# Nanobody variants against the strand and helix of a bacterial HIT domain

An exposed β-strand offers backbone hydrogen bonds that water can satisfy too, so a binder has to replace that water while fitting its side chains to the surrounding surface. This site on a bacterial HIT domain-containing protein posed that problem, with a strand lying beside a helix that carried both charged and nonpolar residues. The binder was a 123-residue nanobody (VHH).

Target sequence: MTRGHTLVIPKRHVASYFDLHEPEVNAIHKMLSMTKKNLEEQDKTVTGFNVGVNVGKDAGQSIFHVHVHLIPRRKGDMENPQGGVRGVIPSKRTY

Starting nanobody: EVQLLESGGGEVQPGGSLRLSCAASGFTVGDYDMSWYRQAPGKQREWVSVIKRDGSTDYAESVKGRFTISRDNAKNTLYLQMSSLRAEDTAVYYCVRIDIPTGPDADVIVLLWGQGTLVTVKP

Backbone model:
């Protein structure tokens, strides 16, 4: 796990991000925003973020309860970061 | 600066013991529910134990009677005392801070993860 890796999860058992209720989505966004701000203030090496969820078994969801990931990124932590989340299928990262 | 740093992992024989430590900075461990999770090679992450703010503890069935979670507020450190270790306890162990917001944001839980420490129980 990268330093500062954070999960935001709903209390209600819900497997798909797309089945979240609107108040849950708002709370998730608020918590991600607050965490992002705190990480940037406490650690000046944090210069980017990935935000993501796995929805469904074929997308790598292993626990069928929503997990929203906040992944802090730092200069040089990956050789070629271009493409970002498109790199979940490595051969399709670039166009 | 909020950080969780695990230590104390290593190789051990079956039946042996290890104590894992998680040094916290930037917050007080006693103000949060604190937990251990683990992930064995090729397996999903699983919950191991929690110590709540009020000091109460709970354990996964697979580790009850063998593992003890505790904290030292003076050292701002979380511990997992592991005994009677088995091959199936081989995993990366993660320290986790659990933040449960109150008020309008109470529908979610926020988990801050440490980087992990490897425990290997040799055959």
């Amino acid at each position: 796990m990268t330093r500062g890796h954070t999960l935001v999860i709903p209390k209600r058992h819900v497997a798909s991000y797309f089945d979240l209720h609107e108040p849950e989505v708002n709370a998730i966004h608020k918590m991600l925003s607050m965490t992002k701000k705190n990480l940037e203030e406490q650690d000046k090496t944090v210069t980017g973020f990935n935000v993501g969820v796995n929805v469904g078994k074929d997308a790598g969801q292993s626990i069928f309860h929503v997990h929203v990931h906040l992944i802090p990124r730092r200069k040089g932590d990956m050789e070629n970061p271009q493409g970002g989340v498109r790199g979940v299928i490595p051969s399709k990262r670039t166009y | 600066e909020v950080q969780l740093l695990e230590s104390g992992g290593g190789e051990v024989q079956p039946g042996g013991s290890l104590r894992l430590s998680c040094a916290a900075s930037g917050f007080t461990v006693g103000d949060y529910d604190m937990s251990w999770y683990r992930q064995a090679p090729g397996k999903q992450r699983e919950w191991v134990s929690v110590i709540k703010r009020d000091g109460s503890t709970d354990y996964a069935e697979s580790v009850k009677g063998r593992f003890t979670i505790s904290r030292d507020n003076a050292k701002n450190t979380l511990y997992l005392q592991m005994s009677s270790l088995r091959a199936e306890d081989t995993a990366v162990y993660y320290c986790v801070r659990i933040d449960i917001p109150t008020g309008p944001d109470a529908d979610v839980i926020v988990l801050l993860w440490g980087q992990g420490t490897l425990v290997t129980v040799k055959p």

All structures, and every gain, loss or tie described here, were computed rather than measured. Residues are numbered sequentially along each chain, not by an antibody scheme.

In the starting model, the binder's CDR3 residues D107, I109 and L111 paired backbone to backbone with target K11, I9 and L7, and framework W113 continued the pairing with target H5. Binder D105, V108 and V110 faced the helix. Each variant was built on the best one so far, called the working design.

## The strand pairing and its flanks

The I109L change altered a residue that bonded to the backbone of target I9 and lay against target I9 and K11. The binder bearing it was predicted to stick about as well as the start, which remained the working design. Leucine kept the same contacts, suggesting that the position of the branch mattered little in a side chain of this size.

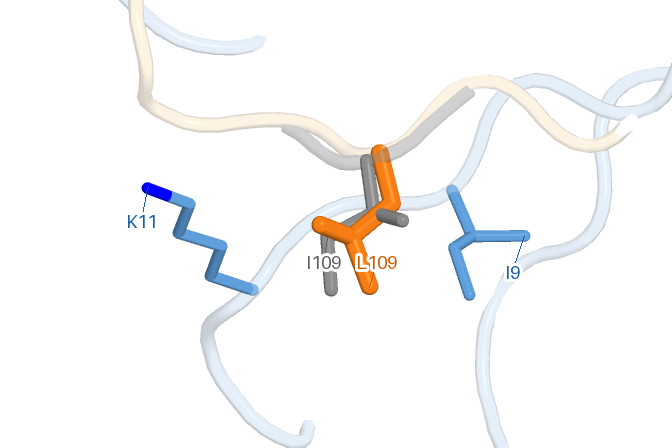
I109L beside target I9 and K11, with the old side chain in gray, the new one in orange and target residues in blue. Throughout, dashed lines are the polar contacts of just the one model drawn; only those that persist from model to model count as bonds in the text.

L111E replaced a leucine that both rested on target L7 and paired with its backbone. This binder was modelled to engage the target more tightly, and it became the working design. Glutamate kept the backbone bond and leaned on target I9 instead, although binder P101, I109 and V110 each lost some packing. The contacts did not explain the gain, but a partly exposed position may suit a nonpolar stem with a polar tip.

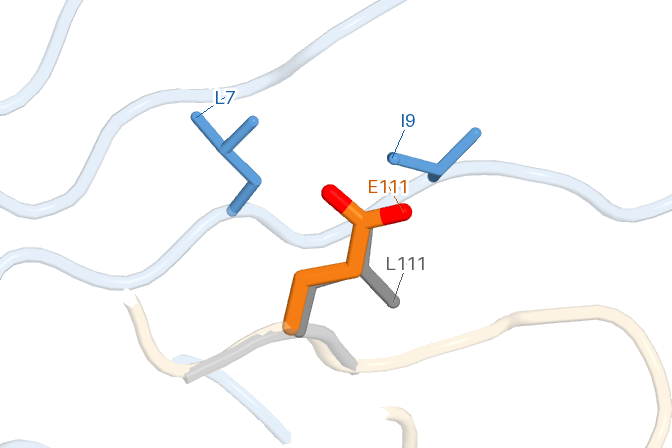
L111E with target L7 and I9.

E111Q removed the charge from that glutamate, which paired with target L7 and touched target I9. Predicted affinity was retained, and the working design kept E111. Glutamine made the same contacts, so length and polarity probably counted for more than the negative charge.

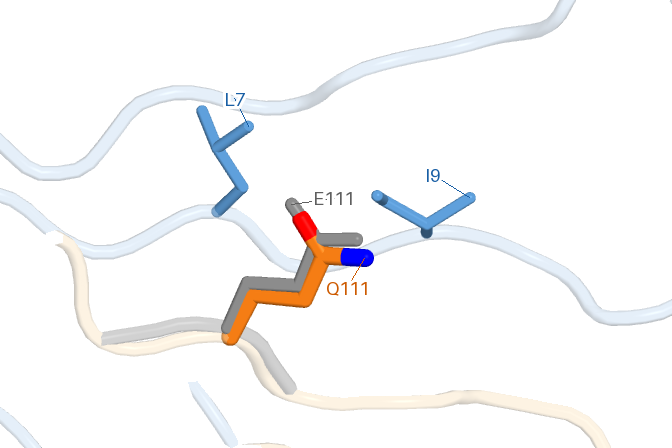
E111Q with target L7 and I9.

D107P/V110I/E111I changed residues all along the paired segment. D107 had bonded to target K11 and touched target E24, V110 had met target M31, and E111 had contacted target L7 and I9. The combination hurt computed binding and was dropped. The backbone bonds survived and proline also reached target A27, but binder D105 lost its salt bridge to target K30. That loss, or the return of a nonpolar residue at 111, may have contributed, though no single change could be blamed.

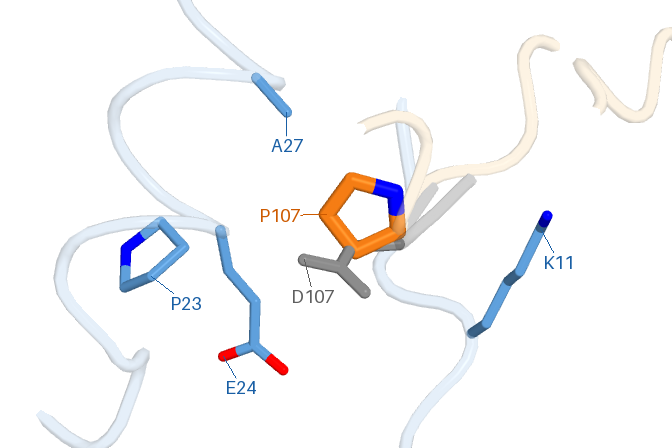
D107P with target K11, P23, E24 and A27.

A106S added a hydroxyl to a residue that contacted target K11 through a backbone hydrogen bond. Engagement was expected to remain steady, and alanine stayed. Serine preserved the bond and added nothing, as would suit a position that worked mainly through its backbone.

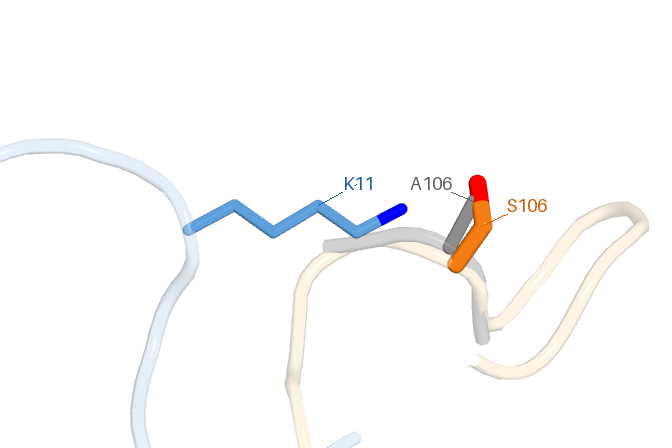
A106S beside target K11.

I100K/A106D/E111R placed new charges across CDR3. I100 had only grazed target K11, A106 had hydrogen-bonded to it, and E111 had contacted target L7 and I9. This form was predicted to perform far worse than the working design, and it could not be placed reliably on the target. Repulsion between the added positive charges and target K11 was one possibility, but the changes were not tested separately.

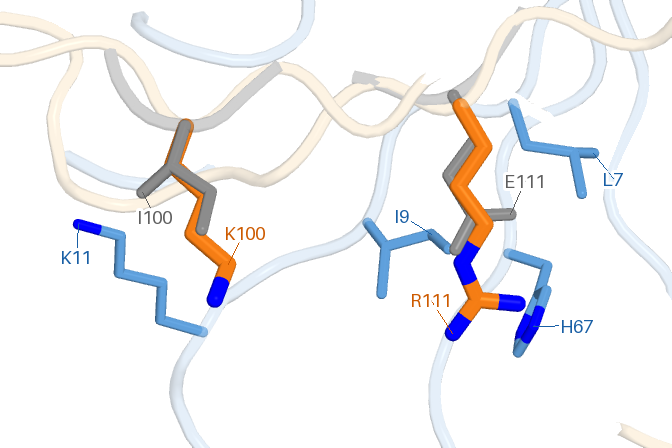
E111R and I100K with target L7, I9, K11 and H67.

## The helix face and the ends of the strand

D105L removed an aspartate that lay against target K30 and M31 and formed a salt bridge with the lysine. The binder bearing it was computed to stick as well as the working design, so the change was not adopted. Leucine spread over target A27, K30, M31 and M34, and binder P101 regained contact with target M31. The added nonpolar contact may have roughly repaid the lost salt bridge.

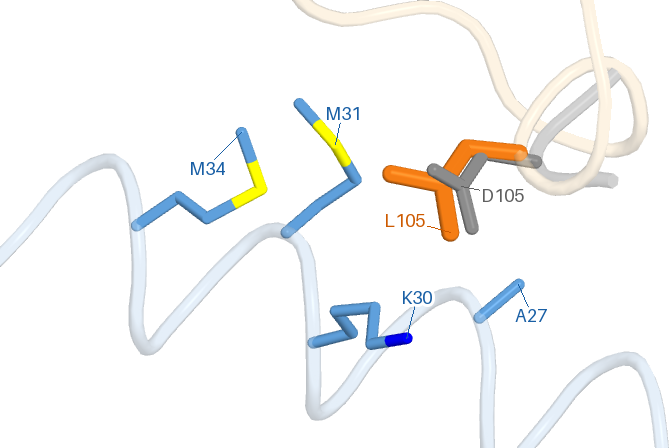
D105L with target A27, K30, M31 and M34.

L112V shortened the side chain that sat against target G4. This design was predicted to engage less tightly than the working design. Valine merely brushed target H5 and T6, and binder V2 lost its backbone hydrogen bond to target Q42. Glycine has no side chain to extend toward a partner, so leucine's extra reach was probably needed to close the gap.

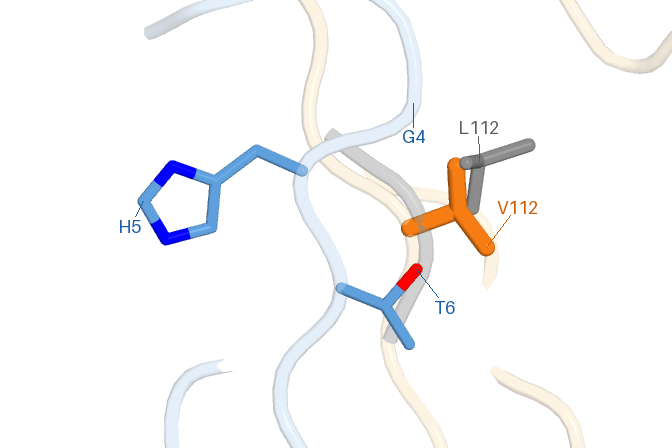
L112V with target G4, H5 and T6.

E111D took one methylene from the glutamate that paired with target L7 and rested on target I9. Modelled affinity fell sharply. Aspartate kept the charge and the backbone bond but no longer reached I9. It also holds its carboxylate closer to the backbone and generally suits β-strands poorly, either of which could have added to the cost.

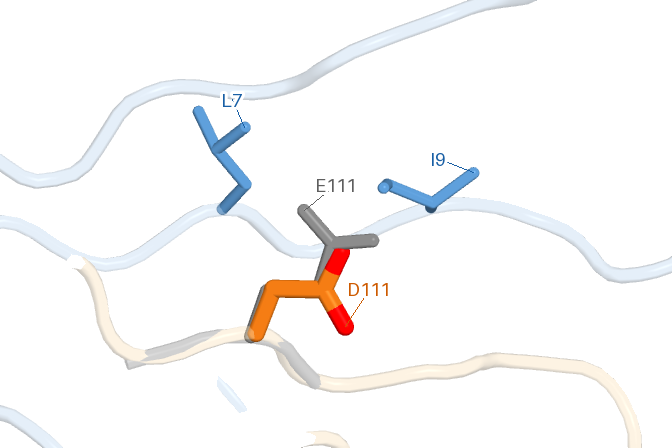
E111D with target L7 and I9.

I109P put proline where isoleucine had paired with target I9 and leaned on target K11. The change badly hurt predicted binding, leaving no trustworthy model of the complex. Proline lacks an amide hydrogen and restricts the backbone, so it probably broke the pairing in the middle of the strand.

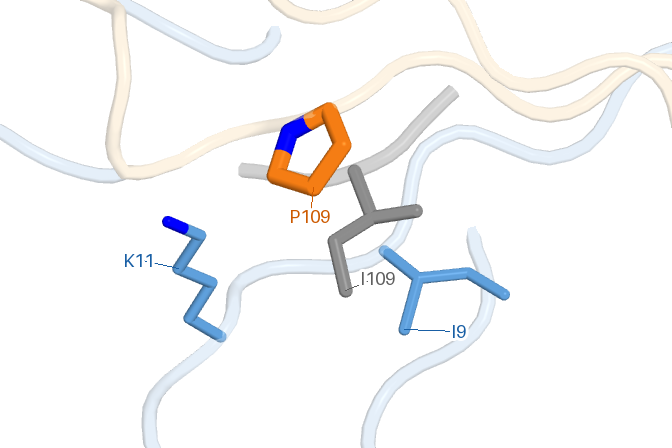
I109P with target I9 and K11.

D105F put an aromatic ring in place of the aspartate that touched target M31 and was salt-bridged to target K30. Engagement was predicted to strengthen, and this became the working design, now carrying D105F/L111E. Phenylalanine covered target K30, M31 and M34, while binder framework Q44 gained a hydrogen bond to target S62. Leucine had also reached M34 without a gain, so the advantage may have come from laying a broad, flat ring against the methionines and the lysine stem.

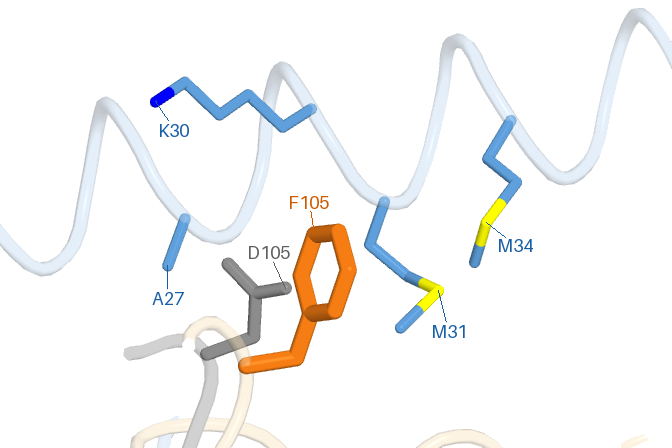
D105F with target A27, K30, M31 and M34.

## The two faces of the CDR3 strand

E111D was then made alongside F105, with glutamate again starting in contact with target L7 and I9. This form was computed to perform far worse than the working design. The backbone bond persisted, but the I9 contact disappeared, as did the bond from binder Q44 to target S62. The ring on the helix apparently could not make up for a short side chain on the strand.

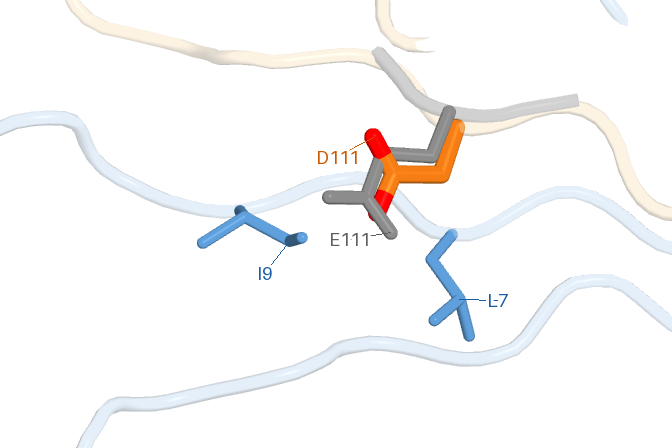
E111D beside target L7 and I9.

E111W gave the same position, paired with target L7 and touching target I9, a much larger side chain. The binder bearing it was predicted to stick far worse than the working design. Tryptophan kept the backbone bond and touched both L7 and I9, and binder P101 gained a hydrogen bond to target K11, so the contacts did not account for the result. A rigid, bulky ring may have fitted poorly where a flexible polar chain had served.

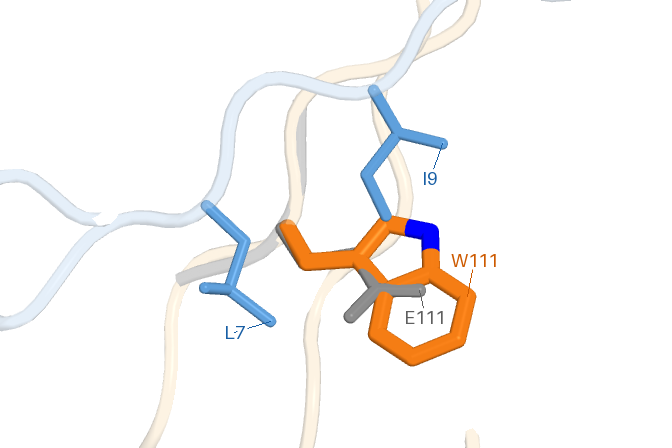
E111W with target L7 and I9.

V108D introduced a charge where valine had nestled between target V8 on the strand and target A27 on the helix. The binder was modelled to engage far less tightly, and no dependable bound arrangement emerged. Stripping water from a carboxylate to bury it in this nonpolar groove was the likely penalty.

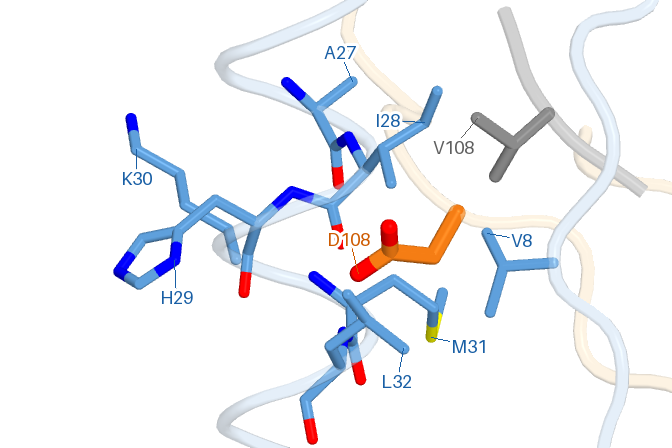
V108D laid onto the earlier design's pose, with target residues including V8, A27, I28 and M31.

I109A trimmed the isoleucine that paired with target I9 and lay along target K11. Predicted affinity was greatly diminished. Alanine kept the backbone bond but lost the K11 contact, and binder Q44 lost its bond to target S62. Since leucine had been tolerated, the position seemed to need aliphatic bulk as well as an intact backbone.

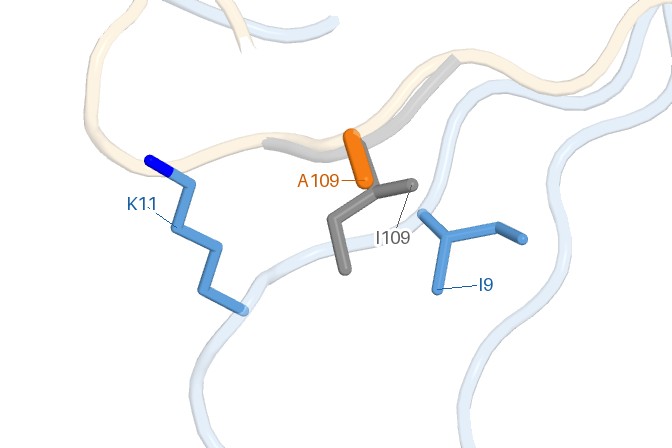
I109A with target I9 and K11.

## Around target K11 and the helix groove

A106Q lengthened the residue whose backbone bonded to target K11. The change was neutral for computed binding and was not carried forward. Glutamine kept that bond and, like serine, found no new partner. The bond from binder Q44 to target S62 was lost here too, which suggested that it contributed little.

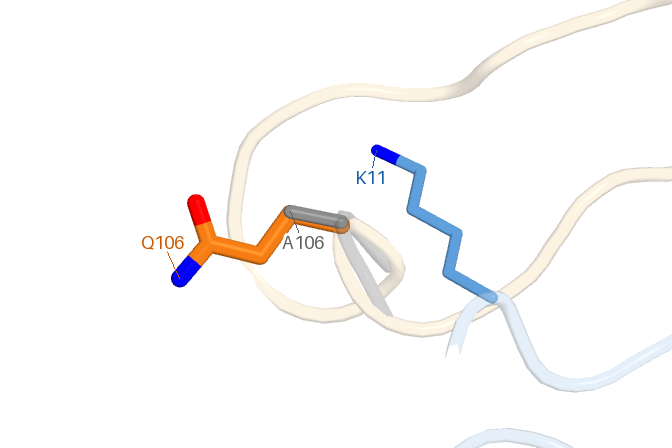
A106Q beside target K11.

F105W/V108L/V110I enlarged the side chains facing the helix. F105 had covered target K30, M31 and M34, V108 had touched target V8 and A27, and V110 had met target M31. Engagement was expected to intensify, and this variant became the working design. Tryptophan added target A27, leucine added target I28 and M31, and isoleucine stayed on M31, while binder Q44 again lost its hydrogen bond. Fuller packing of the groove was a plausible cause, though the gain could not be assigned to any one change.

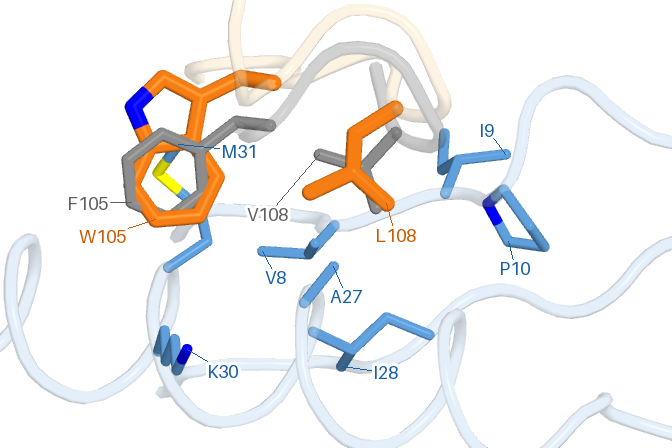
V108L and F105W with target residues including V8, A27, I28, K30 and M31.

I100H replaced an isoleucine that made only glancing contact with target K11. This form was predicted to perform on a par with the working design, which kept I100. Histidine was just as peripheral, so the position probably contributed little to the interface.

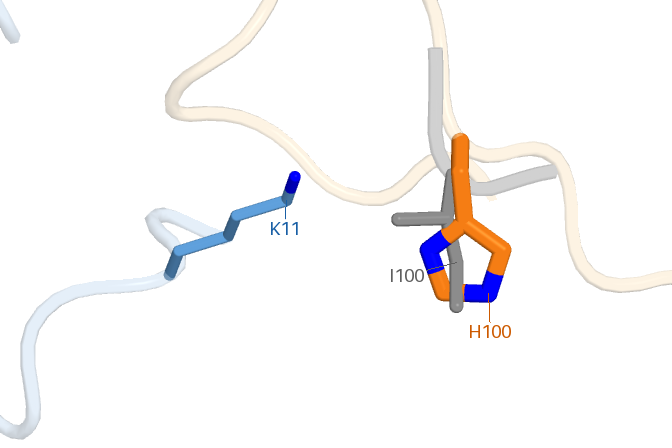
I100H beside target K11.

## The interface as a whole

The best design carried D105W/V108L/V110I/L111E. It was predicted to bind far better than the start, with moderate confidence in the modelled interface.

Final nanobody: EVQLLESGGGEVQPGGSLRLSCAASGFTVGDYDMSWYRQAPGKQREWVSVIKRDGSTDYAESVKGRFTISRDNAKNTLYLQMSSLRAEDTAVYYCVRIDIPTGPWADLIIELWGQGTLVTVKP

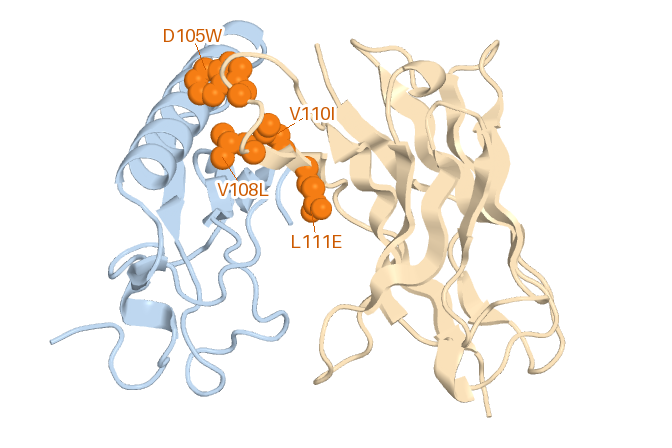
The final complex, with the target in pale blue, the binder in pale orange and side chains that differ from the start as orange spheres.

The predictions favored a binder whose residues 107, 109, 111 and 113 paired with the backbone of target K11, I9, L7 and H5. Along that strand they preferred isoleucine or leucine at 109, glutamate or glutamine at 111, and leucine over valine at 112. Toward the helix they favored an aromatic residue at 105, best of all tryptophan together with leucine at 108 and isoleucine at 110, covering the surface around target M31. Binder positions 100 and 106 tolerated the uncharged polar changes tried.

The predictions argued against proline or alanine at 109, aspartate in the groove at 108, and either short aspartate or bulky tryptophan at 111. They also disfavored the combinations D107P/V110I/E111I and, much more strongly, I100K/A106D/E111R.